Q: The target is the glycine cleavage system H protein: MARVNLFFSKDHEWLRVEGDIAVVGITDYAQHELGDVVYVDLPPVGKELKKGDSGANIESVKAVSDVYAPVSGKIVEVNQNLSNTPVLINQEPFAAGWIFKISMTQTSELQELMDEKKYDEYLKGIAGE

The starting binder is a nanobody: QVQLVESGGGLVQAGGSLRLSCAASGSTISGNAMGWYRQAPGKERELVAAITIRDITYYADSVKGRFTISRDNAKNTVYLQMNSLKPEDTAVYYCNFYKTYGGRGPGEYDEYWGKGTPVTVSS

Structure prediction before any mutation:
């Protein structure tokens, strides 16, 4: 069943809306392609981001990747558990593997994101290779 | 043009040691996680060891304690020190890295692989 508060970017970030707060992580597809996460560079609380800015940085056994802000806003919380247990991103990408929370300043930007059905179709398009 | 050239493979008796090198050109290793993979005949390629840009190392359980990955950023070279070799370590060993570019998110990368260096461990 599609989760109505869940949005997705083409860069494989998910965003869950909880009031004016957006909880952000990377998708199951992204964590699988990235491999075991070994380090997360979390943003400082209070940092202001525009949509598309790098919010966090992930290092895995394969690669280093940015986690981009799917919406503009201010960082209000980060998942400190990732400092000790970065593999939570692989194990529970949509739950304990959340990365940061943004207080959204431009909620209209959600209209530019995909819902779960559109994201699933997007994945089929790139997986067809 | 990115190139990865492995060397140091060969025939060695069980219990012996080898040191593999992977010289990179066309890209620096300091900005990338570097990996060693191996593929035995009839088997899938498997990750053996990796070293991140922060020098965090990873090893497959089958080689932990016997193999050591390291790098020399000044020489743009990655190494795999293989000690206490077993016949089961016989494989072609490949060096690689995955490269992301600005504006691409997690899971989006290009792959770069060397041609491999064969290692045979006799009993």
């Amino acid at each position: 069943m599609a989760r109505v508060n869940l949005f997705f970017s083409k860069d494989h970030e998910w965003l869950r809306v909880e009031g004016d707060i957006a909880v952000v992580g990377i998708t199951d597809y992204a964590q699988h392609e990235l491999g075991d996460v070994v380090y997360v560079d979390l943003p400082p609380v209070g940092k202001e981001l525009k949509k598309g800015d790098s919010g966090a940085n992930i290092e895995s056994v394969k690669a280093v990747s940015d986690v981009y802000a799917p919406v503009s806003g201010k960082i209000v919380e980060v998942n400190q558990n990732l400092s000790n247990t970065p593999v939570l991103i692989n194990q529970e990408p949509f739950a304990a593997g959340w990365i940061f929370k943004i207080s959204m300043t431009q909620t209209s930007e959600l209209q530019e994101l995909m819902d779960e059905k559109k994201y699933d179709e997007y994945l089929k398009g790139i997986a067809g290779e | 043009q990115v190139q990865l050239v492995e060397s140091g493979g060969g025939l060695v008796q069980a219990g012996g040691s080898l040191r593999l090198s992977c010289a990179a050109s066309g890209s620096t290793i300091s900005g990338n996680a570097m990996g060693w993979y191996r593929q035995a005949p009839g088997k899938e390629r498997e990750l053996v060891a990796a070293i991140t840009i922060r020098d965090i190392t990873y090893y497959a359980d089958s080689v932990k304690g016997r193999f050591t990955i390291s790098r020399d950023n000044a020489k743009n070279t990655v190494y795999l020190q293989m000690n206490s070799l077993k016949p089961e370590d016989t494989a072609v060993y490949y060096c690689n890295f995955y490269k992301t570019y600005g504006g691409r998110g997690p899971g989006e990368y290009d792959e770069y692989w060397g041609k491999g260096t064969p290692v045979t461990v006799s009993s």

With each chain numbered sequentially, without an antibody scheme, where do they meet?

A: The binder's CDR2 lies against target Val38, Tyr39, Glu59, Val61 and Val64. CDR3 reaches target Lys62, Tyr68, His12 and the helix bearing Ala30 and Glu33. All structures and binding outcomes here are computational estimates, not measurements.

Q: What do T52S and R54D do in CDR2?

A: They are expected to hurt, and no reliable pose emerges. Binder Thr52 hydrogen-bonds to target Glu59, while binder Arg54 forms a salt bridge with it and rests against target Tyr39. Aspartate may repel that glutamate.

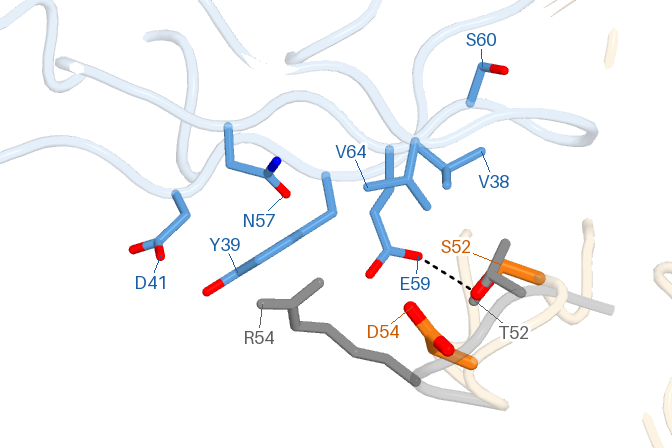
T52S and R54D near target Tyr39 and Glu59, with old side chains gray, new ones orange and target residues blue. These views use one predicted model apiece and draw its polar contacts as dashes; a bond that most other predictions lack is treated as absent in the text.

Q: What about Y98R with G105S, in CDR3?

A: Computed binding goes down, with no dependable pose. Binder Tyr98 lies against target Lys62, where arginine would bring like charges together. Binder Gly105 only grazes the target, and its share is unclear.

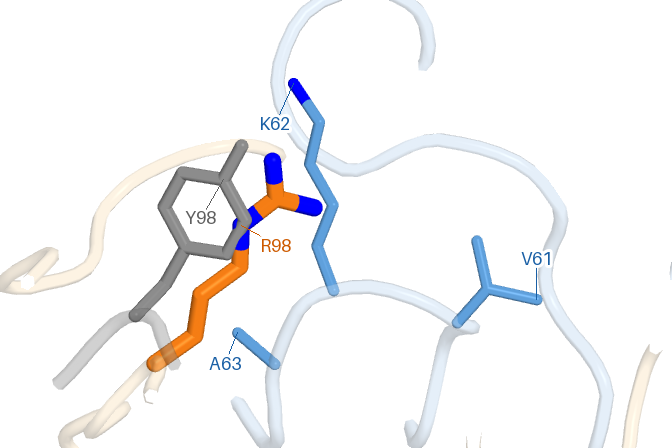
Y98R on the earlier pose, near target Val61, Lys62 and Ala63.

Q: And R54G with P106K?

A: The pair scores below the working design, still the starting sequence, and its placement is uncertain. Glycine cannot keep the salt bridge to target Glu59. Lysine puts a charge where binder Pro106 meets nonpolar target Ile26 and Ala30.

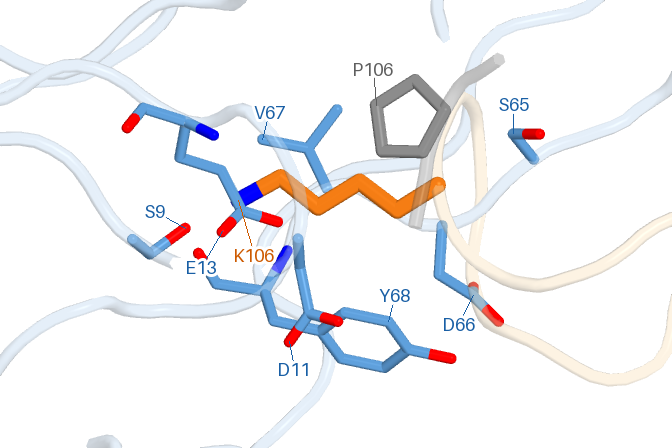
P106K on the earlier pose, near target Asp11, Glu13 and Asp66.

Q: How do R54K and Y98F fare?

A: Both are conservative, yet together they are expected to hurt and leave the pose unresolved. Lysine keeps the charge facing target Glu59, and phenylalanine keeps a ring for target Lys62. Arginine's geometry or tyrosine's hydroxyl may matter.

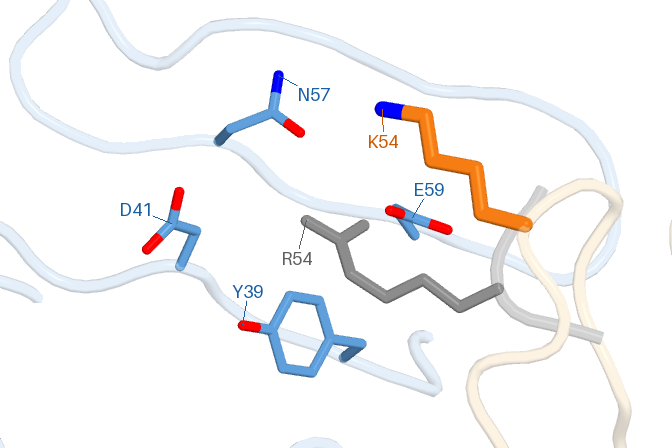
R54K beside target Tyr39, Asn57 and Glu59.

Q: What if I56V accompanies P106K?

A: Computed binding goes down, without a trustworthy pose. Valine shortens binder Ile56, which touches target Val38. Lysine at binder 106 has now appeared in two losses, suggesting a poor fit, though never alone.

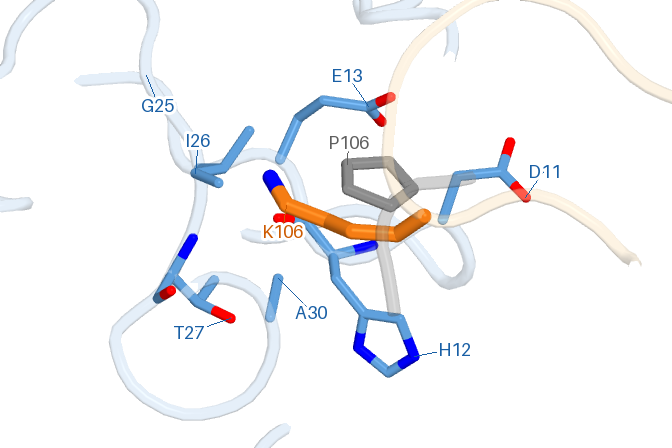
P106K on the earlier pose, near target His12, Ile26 and Ala30.

Q: What comes of G102A and G107M?

A: They score below the working design and yield no clear pose. Binder Gly102 brushes target Tyr68, and binder Gly107 skims the helix around target Ala30. Such light contacts explain little; the loop may need glycine's flexibility.

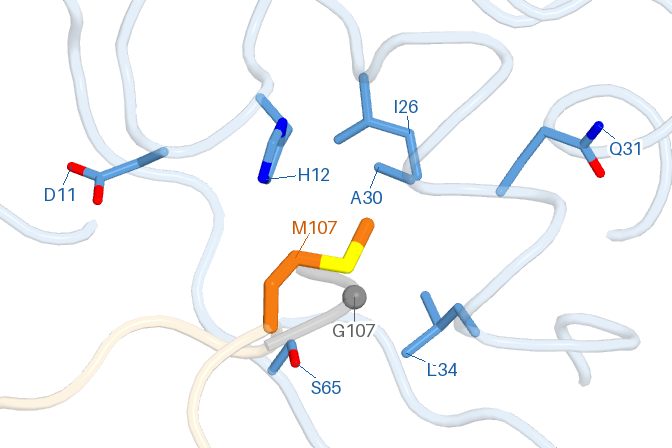
G107M on the earlier pose, near target Ala30, Leu34 and Ser65.

Q: And I53L with P106Y?

A: Computed binding is about unchanged, so neither is kept. The pose shifts, and binder Leu53 lacks isoleucine's backbone hydrogen bond to target Glu59, only grazing target Val64. Binder Tyr106 trades target Ile26 and Ala30 for His12 and Glu33, while binder Tyr37 gains a hydrogen bond to target Asp36. Gains and losses may cancel.

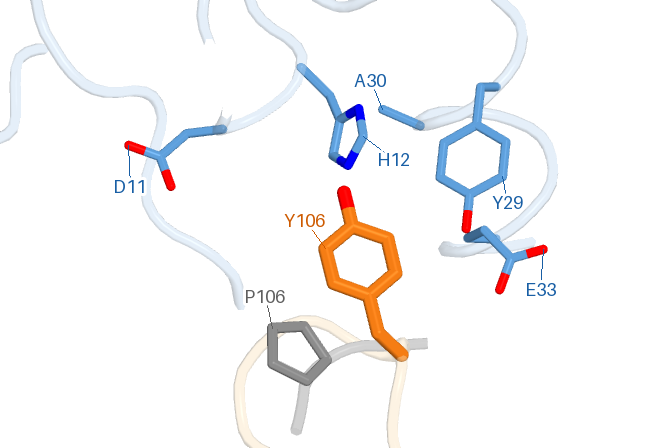
P106Y near target His12, Ala30 and Glu33, with the old binder laid onto the new pose.

Q: What happens with Y98W and G102A?

A: These are expected to hurt, and the binder finds no convincing position. Tryptophan may be too bulky beside target Lys62, but G102A, near target Tyr68, was also in an earlier loss.

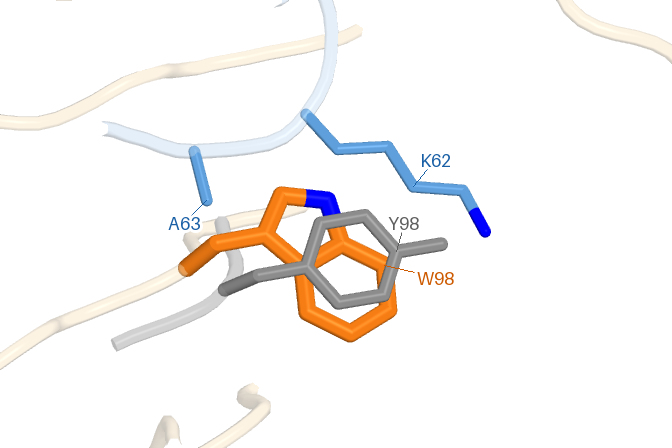
Y98W on the earlier pose, beside target Lys62 and Ala63.

Q: How about I53P and Y58F, in CDR2?

A: This pair scores above the working design and replaces it. Binder Pro53 stays against target Val64 but loses the backbone hydrogen bond to target Glu59, against which binder Arg54 now nestles. Binder Phe58 keeps tyrosine's contact with target Val61. Proline may steady the loop, or phenylalanine may better suit the nonpolar valine.

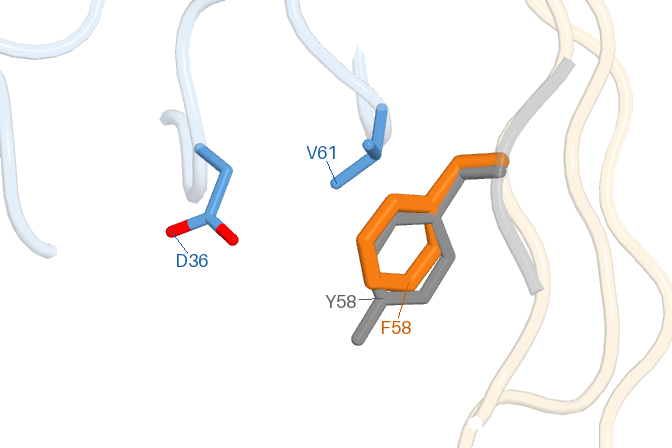
Y58F beside target Asp36 and Val61.

Q: From there, what do I56R and P106I do?

A: Computed binding goes up sharply, and both carry forward. Binder Arg56 keeps isoleucine's contacts with target Val38 and Tyr39 and adds a salt bridge to target Glu59. Binder Ile106 retains proline's contacts with target Ala30 and Leu34, exchanging Ile26 for His12 and Eu33's neighborhood on the helix, where it touches Glu33 itself. Both mutations plausibly suit their surroundings, and the credit cannot be divided.

The pose shifts too. Binder Ala33, Thr52 and Pro53 gain contacts with target Lys62, Val38 and Ala63, respectively. Binder Arg54 loses its salt bridge and its contact with target Tyr39, and binder Thr100 loses a hydrogen bond to target Val64's backbone.

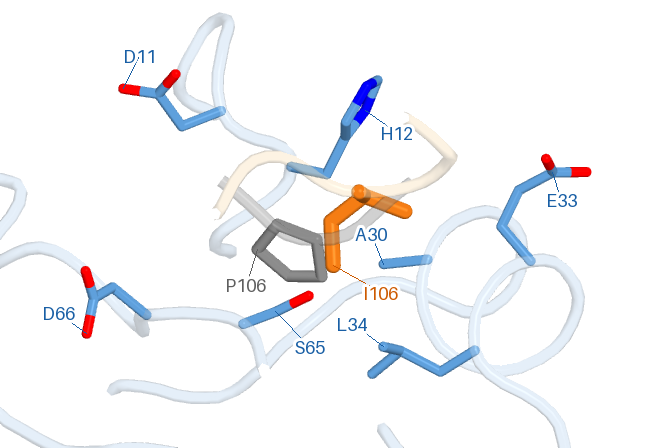
P106I among target His12, Ala30, Glu33 and Leu34.

Q: What about R104K with Y109D?

A: They score far below the working design, with no reliable pose. Binder Arg104 lies along target Val64 and Asp66, pairing backbones with the latter. Binder Tyr109 hydrogen-bonds to target Lys62 and the backbone of target Glu33. Aspartate probably lacks that reach and may repel the glutamate.

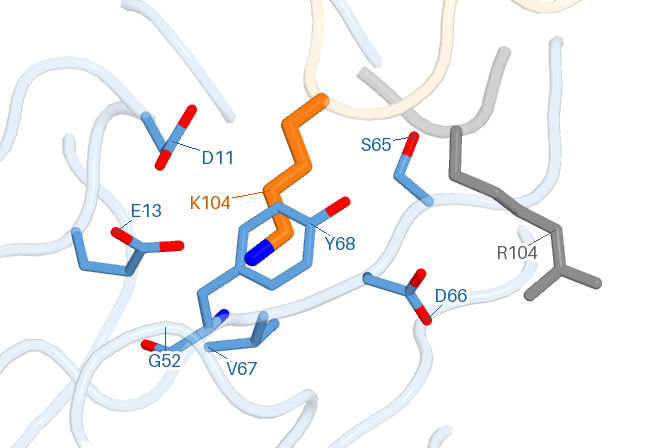
R104K on the earlier pose, near target Asp11, Asp66 and Tyr68.

Q: And R104E with I106D?

A: The pair is expected to hurt badly, and the pose becomes uncertain. It puts acids near target Asp66 and Glu33, inviting repulsion, and removes the binder isoleucine covering target Ala30 and Leu34.

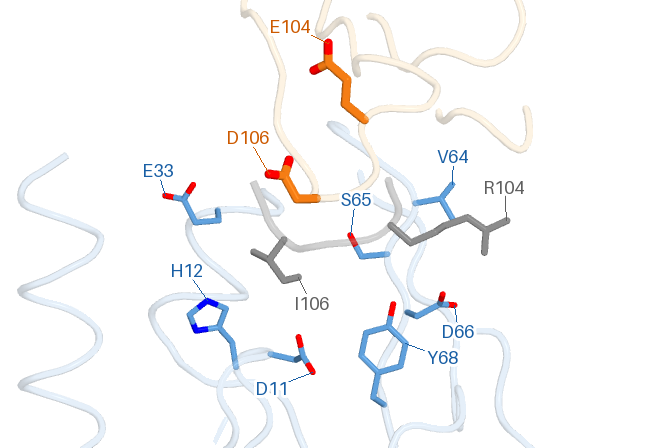
R104E and I106D on the earlier pose, near target Asp11, Glu33 and Asp66.

Q: What do R104S and Y109S give?

A: Computed binding goes down steeply. Binder Ser104 only skims target Val64 and Asp66, and binder Ser109 makes no lasting contact, so both seem too short. Binder Arg54 also loses a backbone hydrogen bond to target Glu59, and binder Arg56 leaves target Val38.

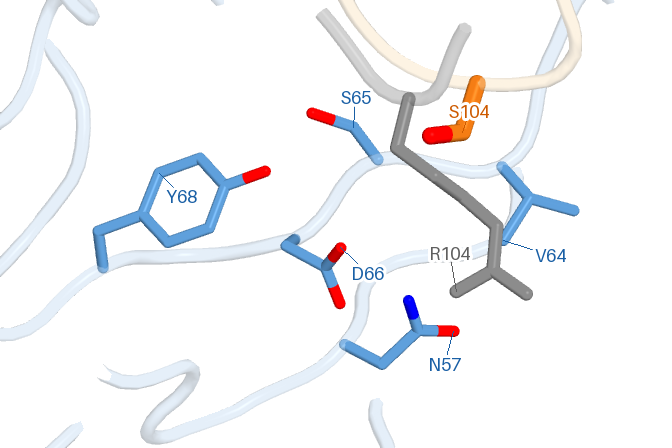
R104S near target Val64, Ser65 and Asp66.

Q: How do T100S and Y101R fare, in CDR3?

A: They are expected to help and join the working design. Neither position touches the target consistently before or after, and binder Arg104 loses its contact with target Val64. The contacts do not explain the gain; loop shape or added positive charge near an acidic surface might.

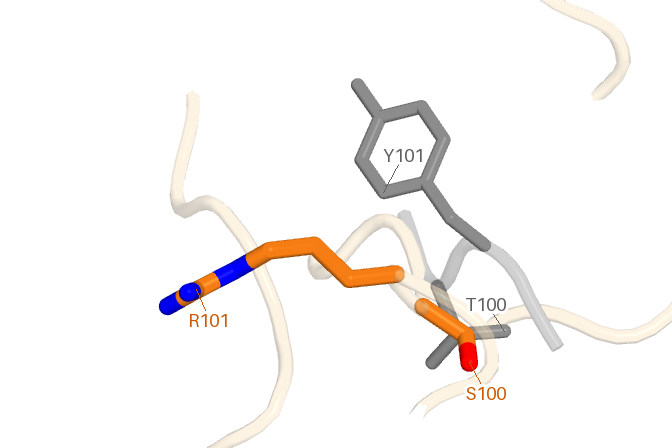
T100S and Y101R, with no target residue close enough to be drawn.

Q: What about R54S with R104Y?

A: This variant scores below the working design. Binder Ser54 still hydrogen-bonds to target Glu59 but lacks arginine's contacts with target Asn57 and Val64. Binder Arg104 by now forms a salt bridge with target Asp11, hydrogen-bonds to target Gly52's backbone and rests on target Tyr68; tyrosine instead lies along target Val64 and Asp66. Binder Pro53 gains contact with target Glu59 as binder Arg56 loses some. Removing two positive charges may be the cost.

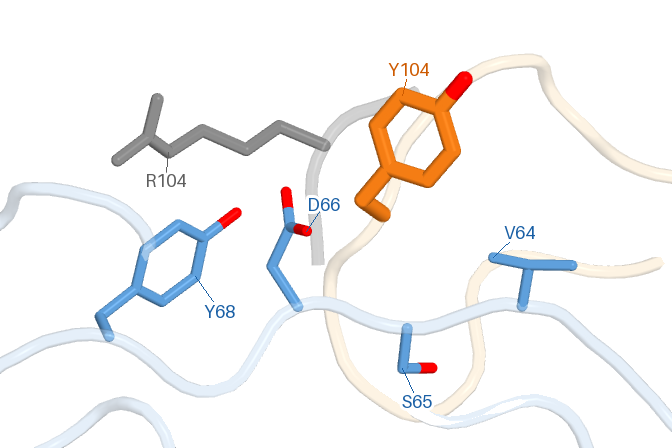
R104Y near target Val64, Asp66 and Tyr68, with the old binder laid onto the new pose.

Q: And T52N with F58Y?

A: Computed binding goes down by a wide margin. Binder Asn52 hydrogen-bonds to target Glu59 and Ser60's backbone but lacks threonine's close fit against target Val38 and Glu59. Binder Tyr58 keeps target Val38 and Val61 but loses Asp36. Binder Arg54 swaps its backbone bond to target Glu59 for a salt bridge. The new polar contacts apparently do not make up for lost packing.

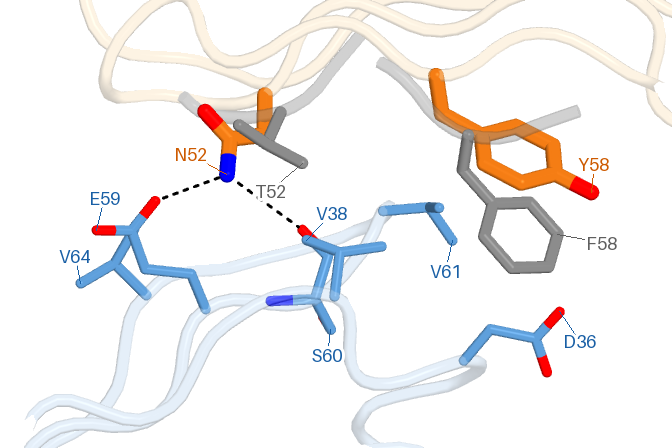
T52N and F58Y near target Asp36, Val38, Glu59 and Val61.

Q: What happens with A50M and Y98R?

A: They are expected to hurt greatly, leaving no credible pose. Methionine may crowd target Val61, which small binder Ala50 already touches, and arginine again brings positive charge toward target Lys62.

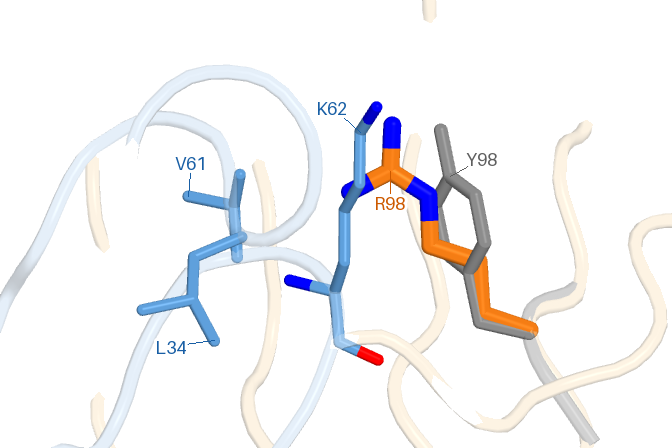
Y98R on the earlier pose, near target Leu34, Val61 and Lys62.

Q: And R56T with Y98E?

A: The pair scores far below the working design, its pose unresolved. Threonine cannot keep binder Arg56's salt bridge to target Glu59. Glutamate could pair with target Lys62 but gives up the ring lying against it.

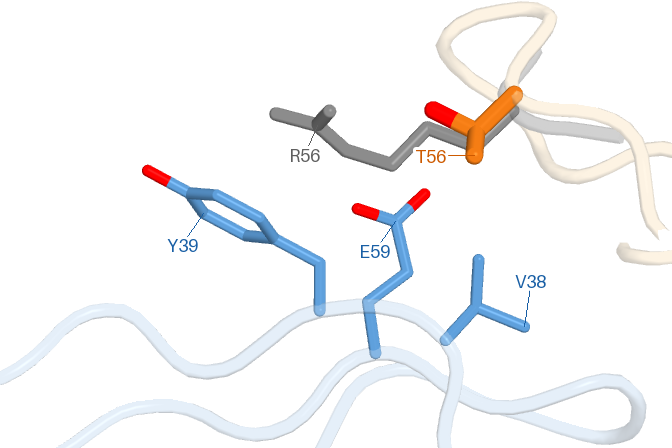
R56T on the earlier pose, near target Val38, Tyr39 and Glu59.

Q: Which design comes out best overall?

A: The one carrying I53P, I56R, Y58F, T100S, Y101R and P106I. It scores far above the start, with a confidently predicted interface: QVQLVESGGGLVQAGGSLRLSCAASGSTISGNAMGWYRQAPGKERELVAAITPRDRTFYADSVKGRFTISRDNAKNTVYLQMNSLKPEDTAVYYCNFYKSRGGRGIGEYDEYWGKGTPVTVSS

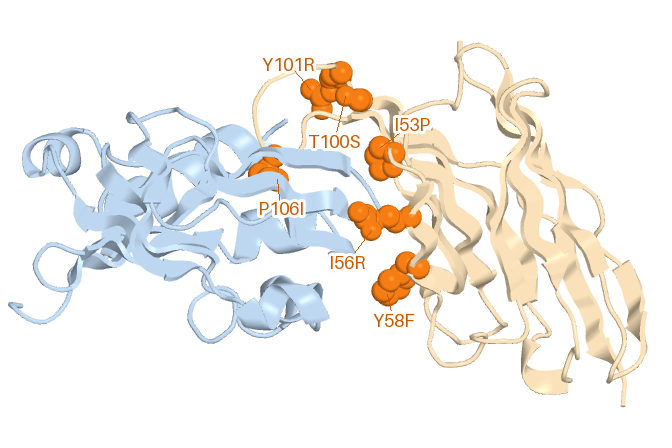
The final complex, with the target pale blue, the binder pale orange and side chains that differ from the start as orange spheres.

Q: What does this target want from a binder?

A: The predictions favor surrounding target Glu59 with binder Thr52, Arg54 and Arg56, the last supplying the salt bridge. They favor nonpolar cover for the target's valines: binder Leu47, small Ala50 and Phe58 at Val61, and Pro53 at Val64.

In CDR3, they favor binder Tyr98 and Tyr109 against target Lys62, hydrophobic Ile106 against the helix, and long, positive Arg104 near target Asp11. Binder Ser100 and Arg101 are favored together without steady contact.

They disfavor acids at binder 54, 104, 106 and 109, lysine at 106, shortening the contacting arginines, and replacing Tyr98 or the CDR3 glycines tried. Every mutation came with a partner, so these preferences for single positions remain inferences.